Designing a minibinder for the RNA polymerase subunit Rpo11

The target is DNA-directed RNA polymerase subunit Rpo11, from an unclassified member of Candidatus Micrarchaeota.

Target sequence: MKILVDEKDELQVAFENADLGIVNMVARKLVDDKDVDYAACDYTHPLEKTVVLSLKCNSPKKKLIKAVDSLEATMEELKAAVQATQ

Starting binder: SSKRERKREFKKLIKMLIKRLEPGEDLKNLLEDLAKRYEKVVDEAKSAEELEENALKAFSDFGEKVLKTHGSEKLAEIQLRVLVFHFRAMQ

Co-folded model of the target and the binder:
Amino acid sequence: MKILVDEKDELQVAFENADLGIVNMVARKLVDDKDVDYAACDYTHPLEKTVVLSLKCNSPKKKLIKAVDSLEATMEELKAAVQATQ
Amino acid sequence: SSKRERKREFKKLIKMLIKRLEPGEDLKNLLEDLAKRYEKVVDEAKSAEELEENALKAFSDFGEKVLKTHGSEKLAEIQLRVLVFHFRAMQ
């Protein structure tokens, strides 16, 4: 993984894998944050398996941390709810 | 916080990833090797910039090794959690 842009108000990170799905889930969490100006992910090249996550907002590293934690908490709640119905 | 605490917390992250993801032996060994390399990066760093640069290099090299072994569809999740750990540590 490589940081492509590391600015006060912009972060871009490249991930070396084919799984766009998990990175896209993080981008969707970021878009739901009203203080996030822009969040998206896409492949850098049609044939390459490098996914770039792009984020524009104030304090983008803190927003990324919050989004990943929120995704983790959601998955934990779903697991607990399934176990409670058994 | 201290170098000792950083190393301990990263090792805890790697152990948690192994427990939750239940990786095959090859990916487990690569994760354990990443923890050892991170410890060296922390011990040898002379500045915050050197720590950041060398930690990111270690994470990049780990990703390349996983892809070469066809080791895991779990790679993006591991990379995200390691990156979040790194950003917290560098605050």

All structures and binding outcomes here are computed, and none has been confirmed by measurement.

Would you expect p.Ala55Val to loosen the binder's hold on the target? No, it is predicted to tighten it. Neither side chain at this position in the binder's third helix makes steady contact with the target, so contacts don't explain the gain. Val55 is carried forward into the incumbent, the best design so far.

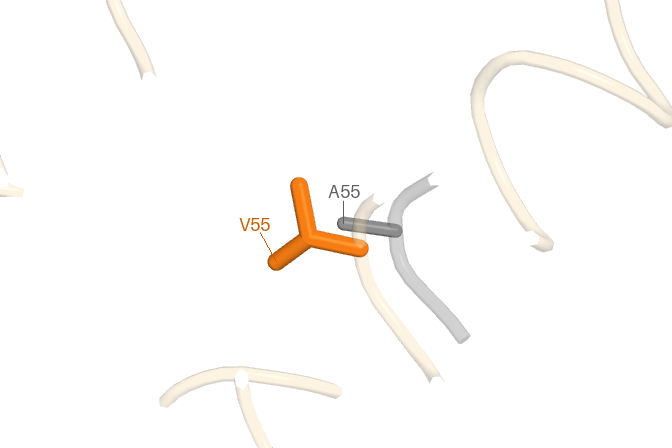
The p.Ala55Val change, with no target residue near enough to draw; close-ups show old side chains in gray, new ones in orange and target residues in blue. The close-ups each come from a single predicted structure, whose polar contacts are dashed; the text counts only contacts that most of the models share.

Should we expect p.Val84Met + p.Phe87Val + p.Arg88Tyr to boost binding? No, expect a steep decline, with no reliable model of the complex. In the incumbent's fourth helix, Val84 rests on the target's Ile65 and Val68, Phe87 sits among its Ile3, Leu11, Lys61, Leu64 and Ile65, and Arg88 forms a salt bridge with its Asp69. Any of these changes could be responsible.

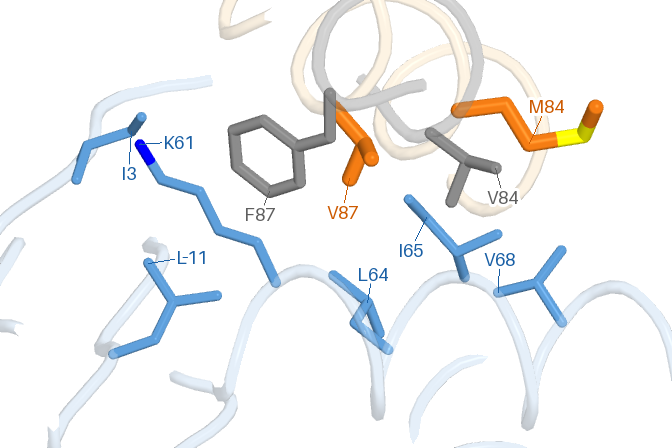
The p.Val84Met and p.Phe87Val changes laid onto the incumbent's pose, near target Ile3, Leu11, Ile65 and Val68.

Does p.Phe87Ile alone weaken binding? Yes, sharply, in the prediction. Isoleucine still touches Lys61, Leu64 and Ile65 on the target's helix but loses Ile3 and Leu11 on its strands. The aromatic ring seems to span a gap that a smaller hydrophobic side chain cannot.

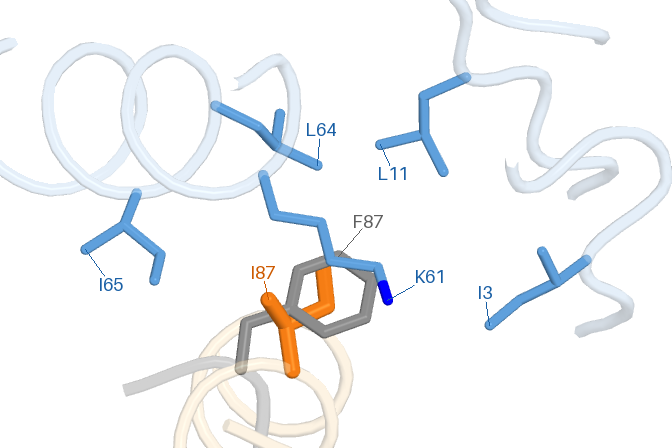
The p.Phe87Ile change with target Ile3, Leu11, Lys61, Leu64 and Ile65.

Does p.Glu77Asp + p.Phe87Glu + p.Arg88Ile strengthen the binder's hold? No, predicted binding gets much weaker, and no dependable pose emerges. The binder's Glu77 only grazes target Ile22. The other changes put an acid in the ring's largely hydrophobic site and remove the charge that pairs with target Asp69. Both are plausible costs, though this step cannot separate them.

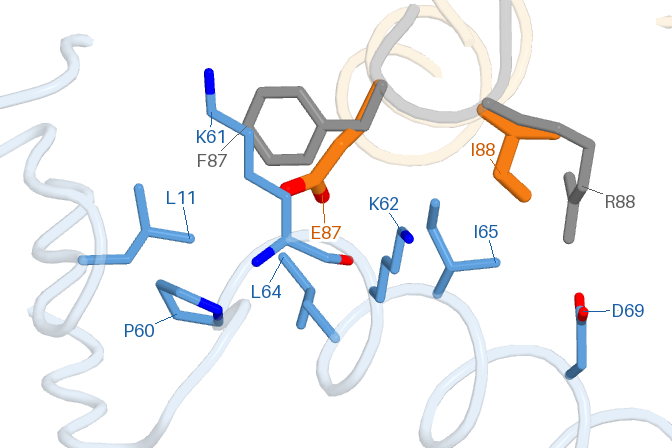
The p.Phe87Glu and p.Arg88Ile changes laid onto the incumbent's pose, near target Leu11, Lys61, Ile65 and Asp69.

Should the p.Arg20Asp variant bind worse than the incumbent? Yes, it is predicted to. Arg20, in the binder's first helix, forms a salt bridge with target Glu72, while aspartate finds no steady partner. A short, negative side chain probably suits this acidic stretch poorly.

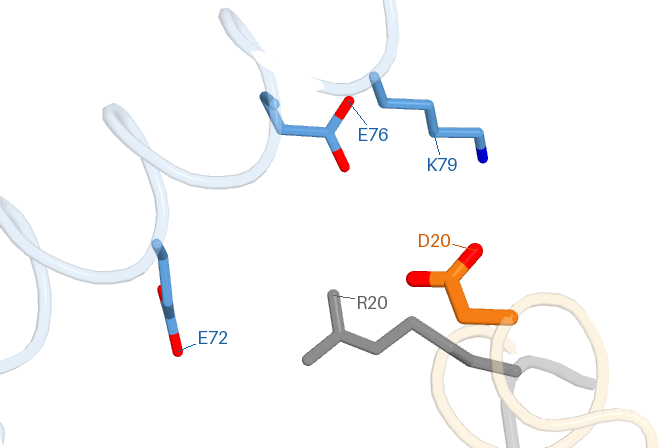
The p.Arg20Asp change with target Glu72, Glu76 and Lys79.

Would you expect p.Ser60Ile + p.Gln79Phe + p.Arg81Tyr to loosen the hold? Yes, the predicted hold is far looser, and the binder cannot be placed with confidence. In the incumbent, Ser60 brushes target Met1, Gln79 lies against Met1 and Phe15, and Arg81 pairs with Glu72. Crowding or the lost charge could each contribute.

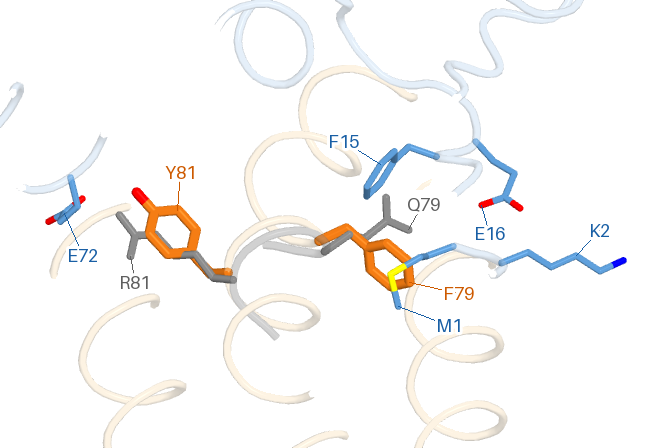
The p.Gln79Phe and p.Arg81Tyr changes laid onto the incumbent's pose, near target Met1, Phe15 and Glu72.

Should we expect p.Arg20Gln + p.Gln79Phe + p.Arg88Tyr to boost binding? No, expect a large drop, again without a trustworthy pose. This step removes arginines that pair with target Glu72 and Asp69, and puts a ring where glutamine meets target Met1 and Phe15. The blame cannot be divided among them.

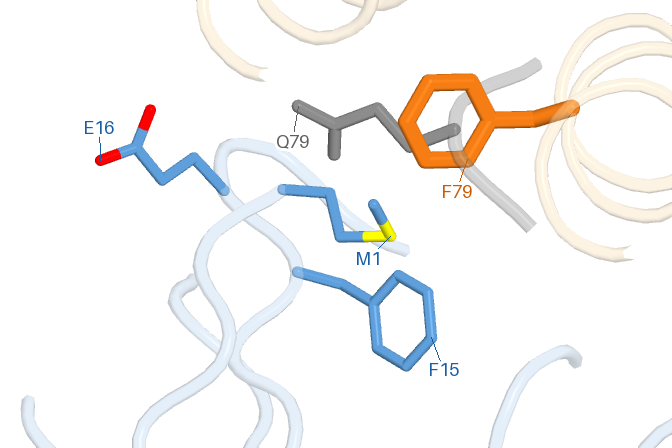
The p.Gln79Phe change with target Met1, Phe15 and Glu16.

Does p.Leu83Ser weaken binding? Yes, predicted binding falls far, and the complex becomes uncertain. Leu83, in the binder's fourth helix, nestles against target Met1 and Val13. A small polar serine probably leaves that greasy surface poorly covered.

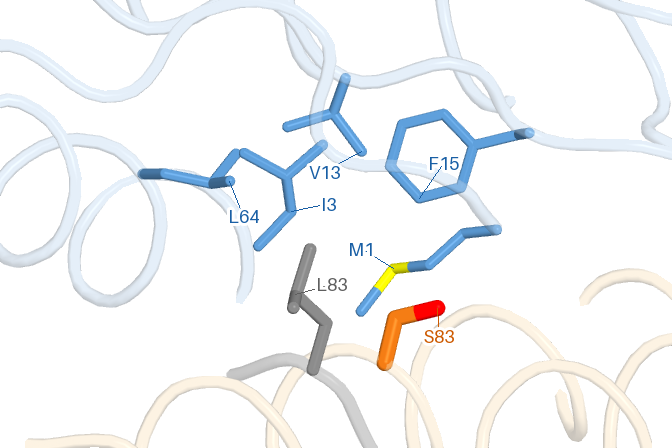
The p.Leu83Ser change with target Met1, Ile3, Val13, Phe15 and Leu64.

Does p.Glu77Lys strengthen the binder's hold? No, it is predicted to become much weaker. Lysine actually lies against target Ile22, which glutamate only skims, and the binder gains contacts elsewhere, including a hydrogen bond from Ser60 to the backbone of target Met1. These contacts don't explain the loss, a reminder that touching more need not mean a better prediction.

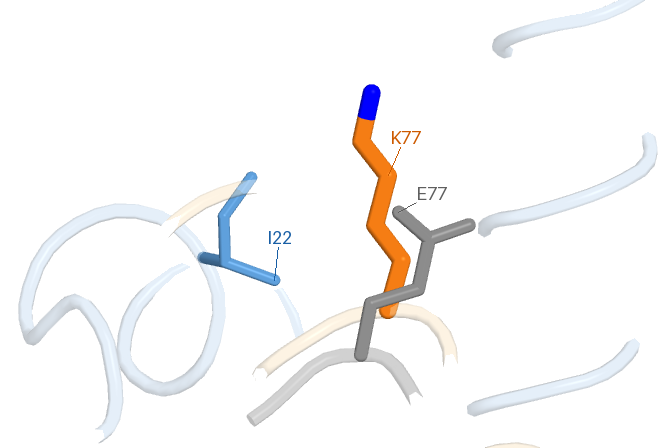
The p.Glu77Lys change with target Ile22.

Should the p.Leu80Ala variant bind worse than the incumbent? Yes, far worse by prediction. The binder's Leu80 presses on target Phe15, whereas alanine merely brushes Val68. The binder's Phe87 also loses target Leu11, suggesting that leucine's bulk helps seat the helix.

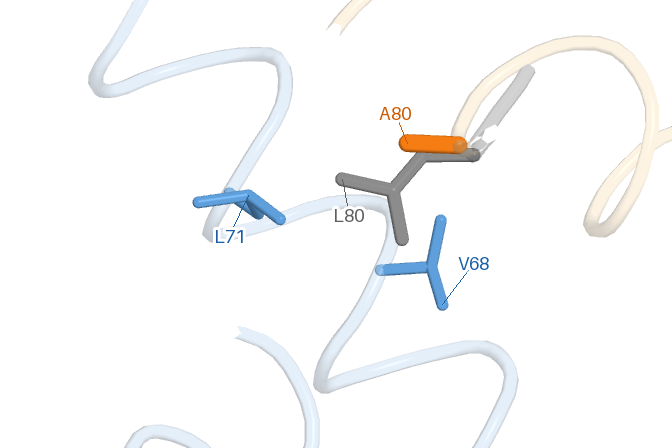
The p.Leu80Ala change, with the old binder laid onto the new pose, near target Val68 and Leu71.

Would you expect p.Leu83Ala to loosen the hold? Yes, the modelled hold loosens greatly. Alanine keeps target Met1 and picks up Phe15 but loses Val13, and contacts gained elsewhere don't compensate. Since serine also fares badly here, the position seems to need leucine's hydrophobic bulk, and avoiding polarity is not enough.

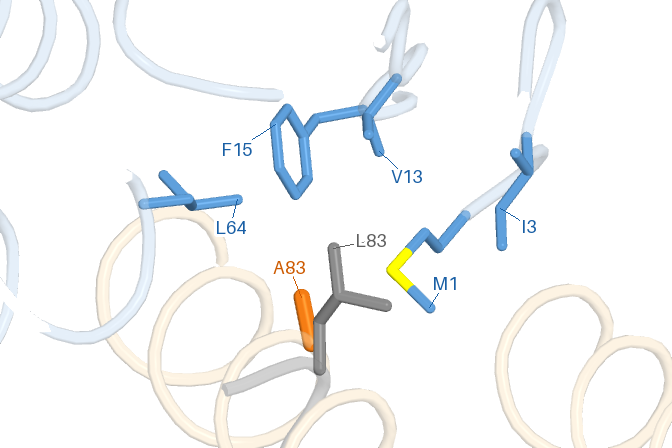
The p.Leu83Ala change with target Met1, Ile3, Val13, Phe15 and Leu64.

Should we expect p.Gln91Ala to boost binding? No, expect a decline. Gln91, at the binder's C-terminus, lightly touches target Lys62, and alanine has no steady contact. Such a faint touch offers little explanation for the drop.

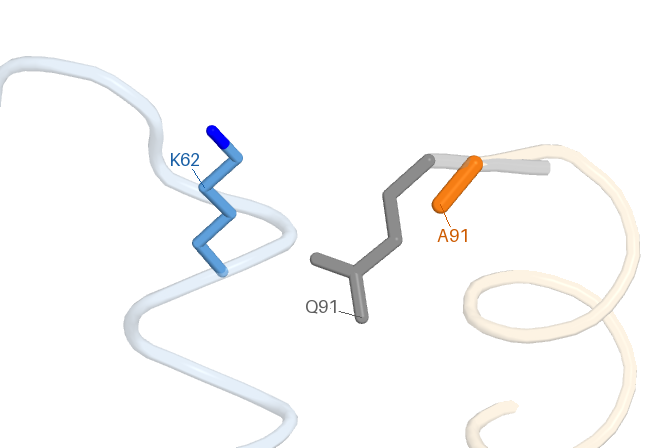
The p.Gln91Ala change with target Lys62.

Does p.Leu56Ala weaken binding? Yes, the prediction is much weaker. Leu56, in the binder's third helix, covers target Ile3, which alanine cannot reach. The binder's Phe59 and Gln79 also let go of target Met1, so the leucine may support packing across the target's N-terminal end.

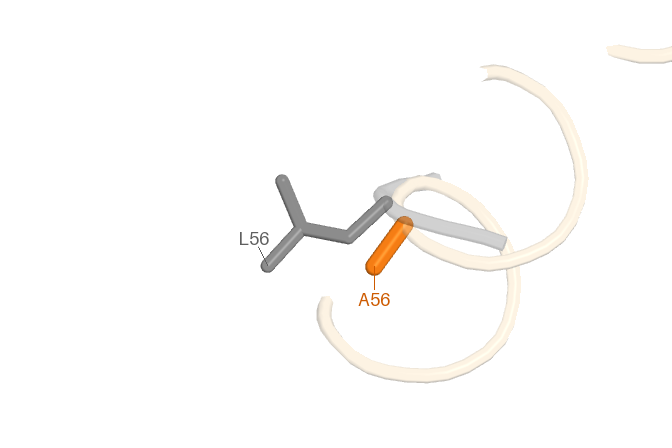
The p.Leu56Ala change, with the old binder laid onto the new pose and no target residue near enough to draw.

Does p.Lys74Ile strengthen the binder's hold? Yes, it is predicted to. Neither residue steadily touches the target from this spot early in the fourth helix. Nearby, however, the binder's Ser72 gains packing and a backbone-to-backbone hydrogen bond with target Asp19, although Glu73 also approaches that like charge. The benefit may be indirect, but the same contacts appear with p.Leu56Ala, so they don't settle it. Ile74 joins Val55 in the incumbent.

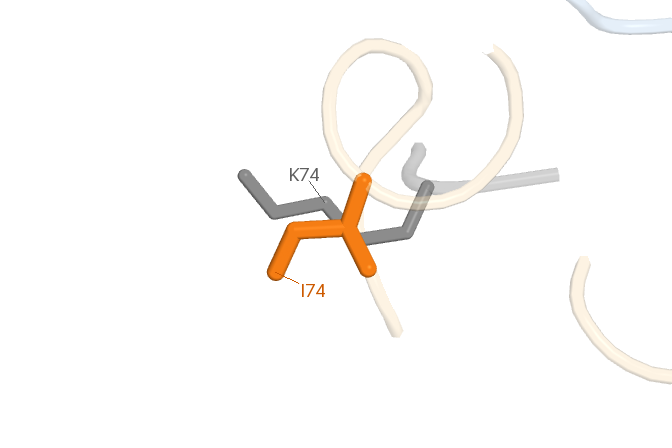
The p.Lys74Ile change, with no target residue near enough to draw.

Should the p.Gln79Phe + p.Arg81Glu + p.Arg88Asn variant bind worse than the incumbent? Yes, it is predicted to be far worse, with no credible pose. The incumbent's Gln79 now hydrogen-bonds to the backbone of target Glu16, which phenylalanine's side chain cannot do. The arginines that pair with target Glu72 and Asp69 also go, one of them replaced by an acid. Repulsion is plausible, but no change is isolated.

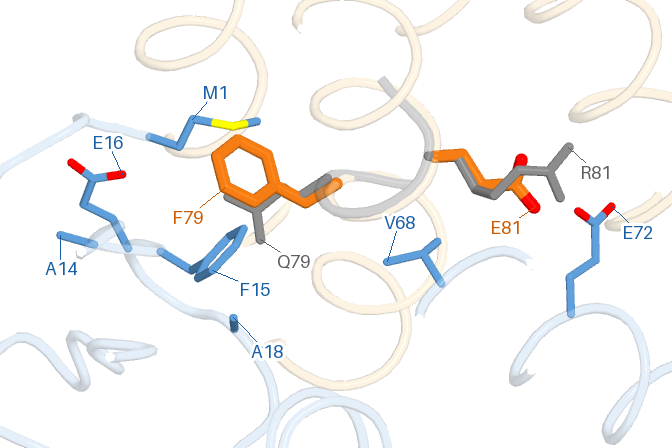
The p.Gln79Phe and p.Arg81Glu changes laid onto the incumbent's pose, near target Met1, Phe15, Glu16 and Glu72.

Would you expect p.Phe87Leu to loosen the hold? Yes, the computed loss is large. Like isoleucine, leucine keeps target Lys61, Leu64 and Ile65 but misses Ile3 and Leu11. The binder's Ser72 also loses its hydrogen bond to target Asp19. The ring's size and shape again appear to matter.

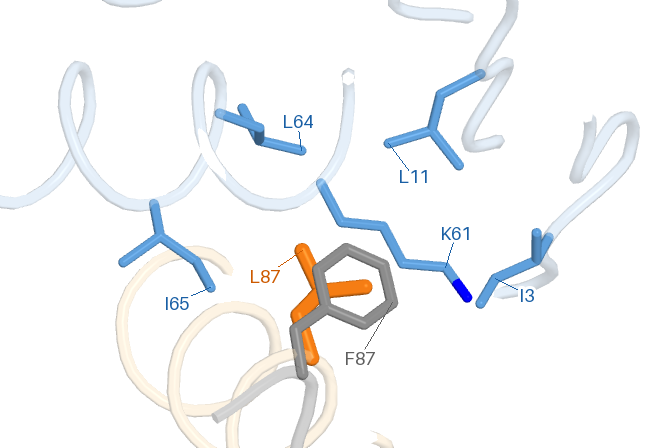
The p.Phe87Leu change with target Ile3, Leu11, Lys61, Leu64 and Ile65.

Should we expect p.Gln79Met to boost binding? No, expect a decline. Methionine preserves the packing against target Met1 and Phe15 but gives up the hydrogen bond to the Glu16 backbone. That points to a role for glutamine's amide beyond filling space.

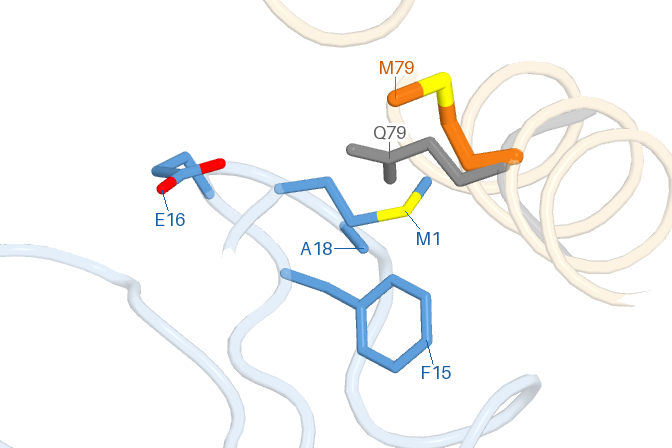
The p.Gln79Met change with target Met1, Phe15, Glu16 and Ala18.

Does p.Leu13Phe + p.Glu77Leu + p.Arg88Lys weaken binding? No, it is predicted to strengthen it. Where the binder's Glu77 only skims target Ile22 and Met75, leucine settles against target Ile22, Thr74, Glu77 and Leu78. Lys88 keeps arginine's contact with target Ile65 and its salt bridge to Asp69, while binder position 13 has no steady target contact before or after. Elsewhere, the binder's Leu56 and Ser60 engage target Met1 and Arg81 reaches target Val68, though Gln79 loses its hydrogen bond. Leu77 is a tempting explanation, but no variant tests it alone. All three changes are kept.

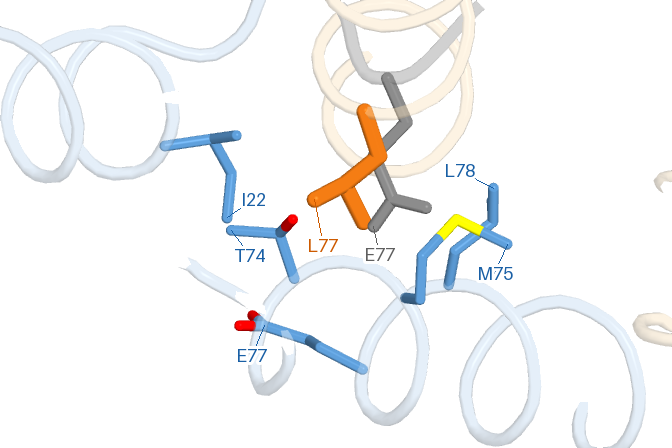
The p.Glu77Leu change with target Ile22, Thr74, Met75, Glu77 and Leu78.

The best design overall is therefore p.Leu13Phe + p.Ala55Val + p.Lys74Ile + p.Glu77Leu + p.Arg88Lys. It is predicted to bind far better than the starting binder, with a confidently modelled interface in which Ile74 now lies against target Leu78, Ala81 and Val82.

Final binder: SSKRERKREFKKFIKMLIKRLEPGEDLKNLLEDLAKRYEKVVDEAKSAEELEENVLKAFSDFGEKVLKTHGSEILALIQLRVLVFHFKAMQ

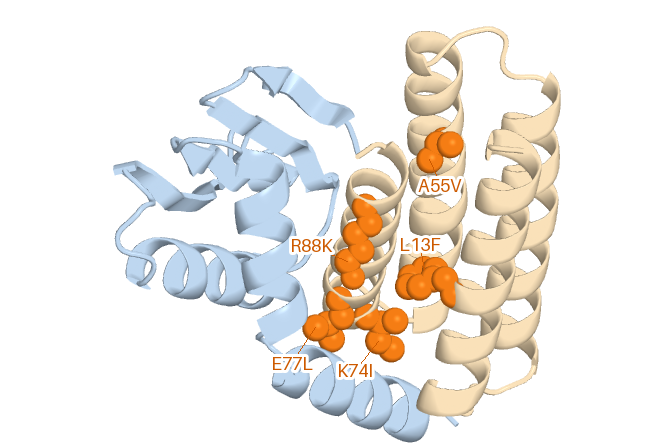
The whole final complex, with the target pale blue, the binder pale orange and side chains that differ from the start as orange spheres.

For this target, the predictions favor a substantial hydrophobic face, carried mostly by the binder's fourth helix. Phe87 bridges the target's strands and helix, while Leu80, Leu83 and the third helix's Leu56 cover target Phe15, Val13, Met1 and Ile3. Val84 adds packing on target Ile65 and Val68, though it is never changed alone. The best design extends this face toward target Ile22 and Leu78 with Ile74 and Leu77, and keeps Val55, whose benefit is unexplained.

Around that face, the predictions favor positive side chains opposite the target's acids: binder Arg20 by Glu72 and Glu76, and Arg81 and a lysine or arginine at 88 by Asp69. Of these, only position 20 is tested alone. Glutamine is preferred over methionine at binder position 79 and over alanine at 91. The changes to avoid are shrinking the leucines at 56, 80 or 83, trading the ring at 87 for an aliphatic side chain, and placing aspartate at 20 or lysine at 77.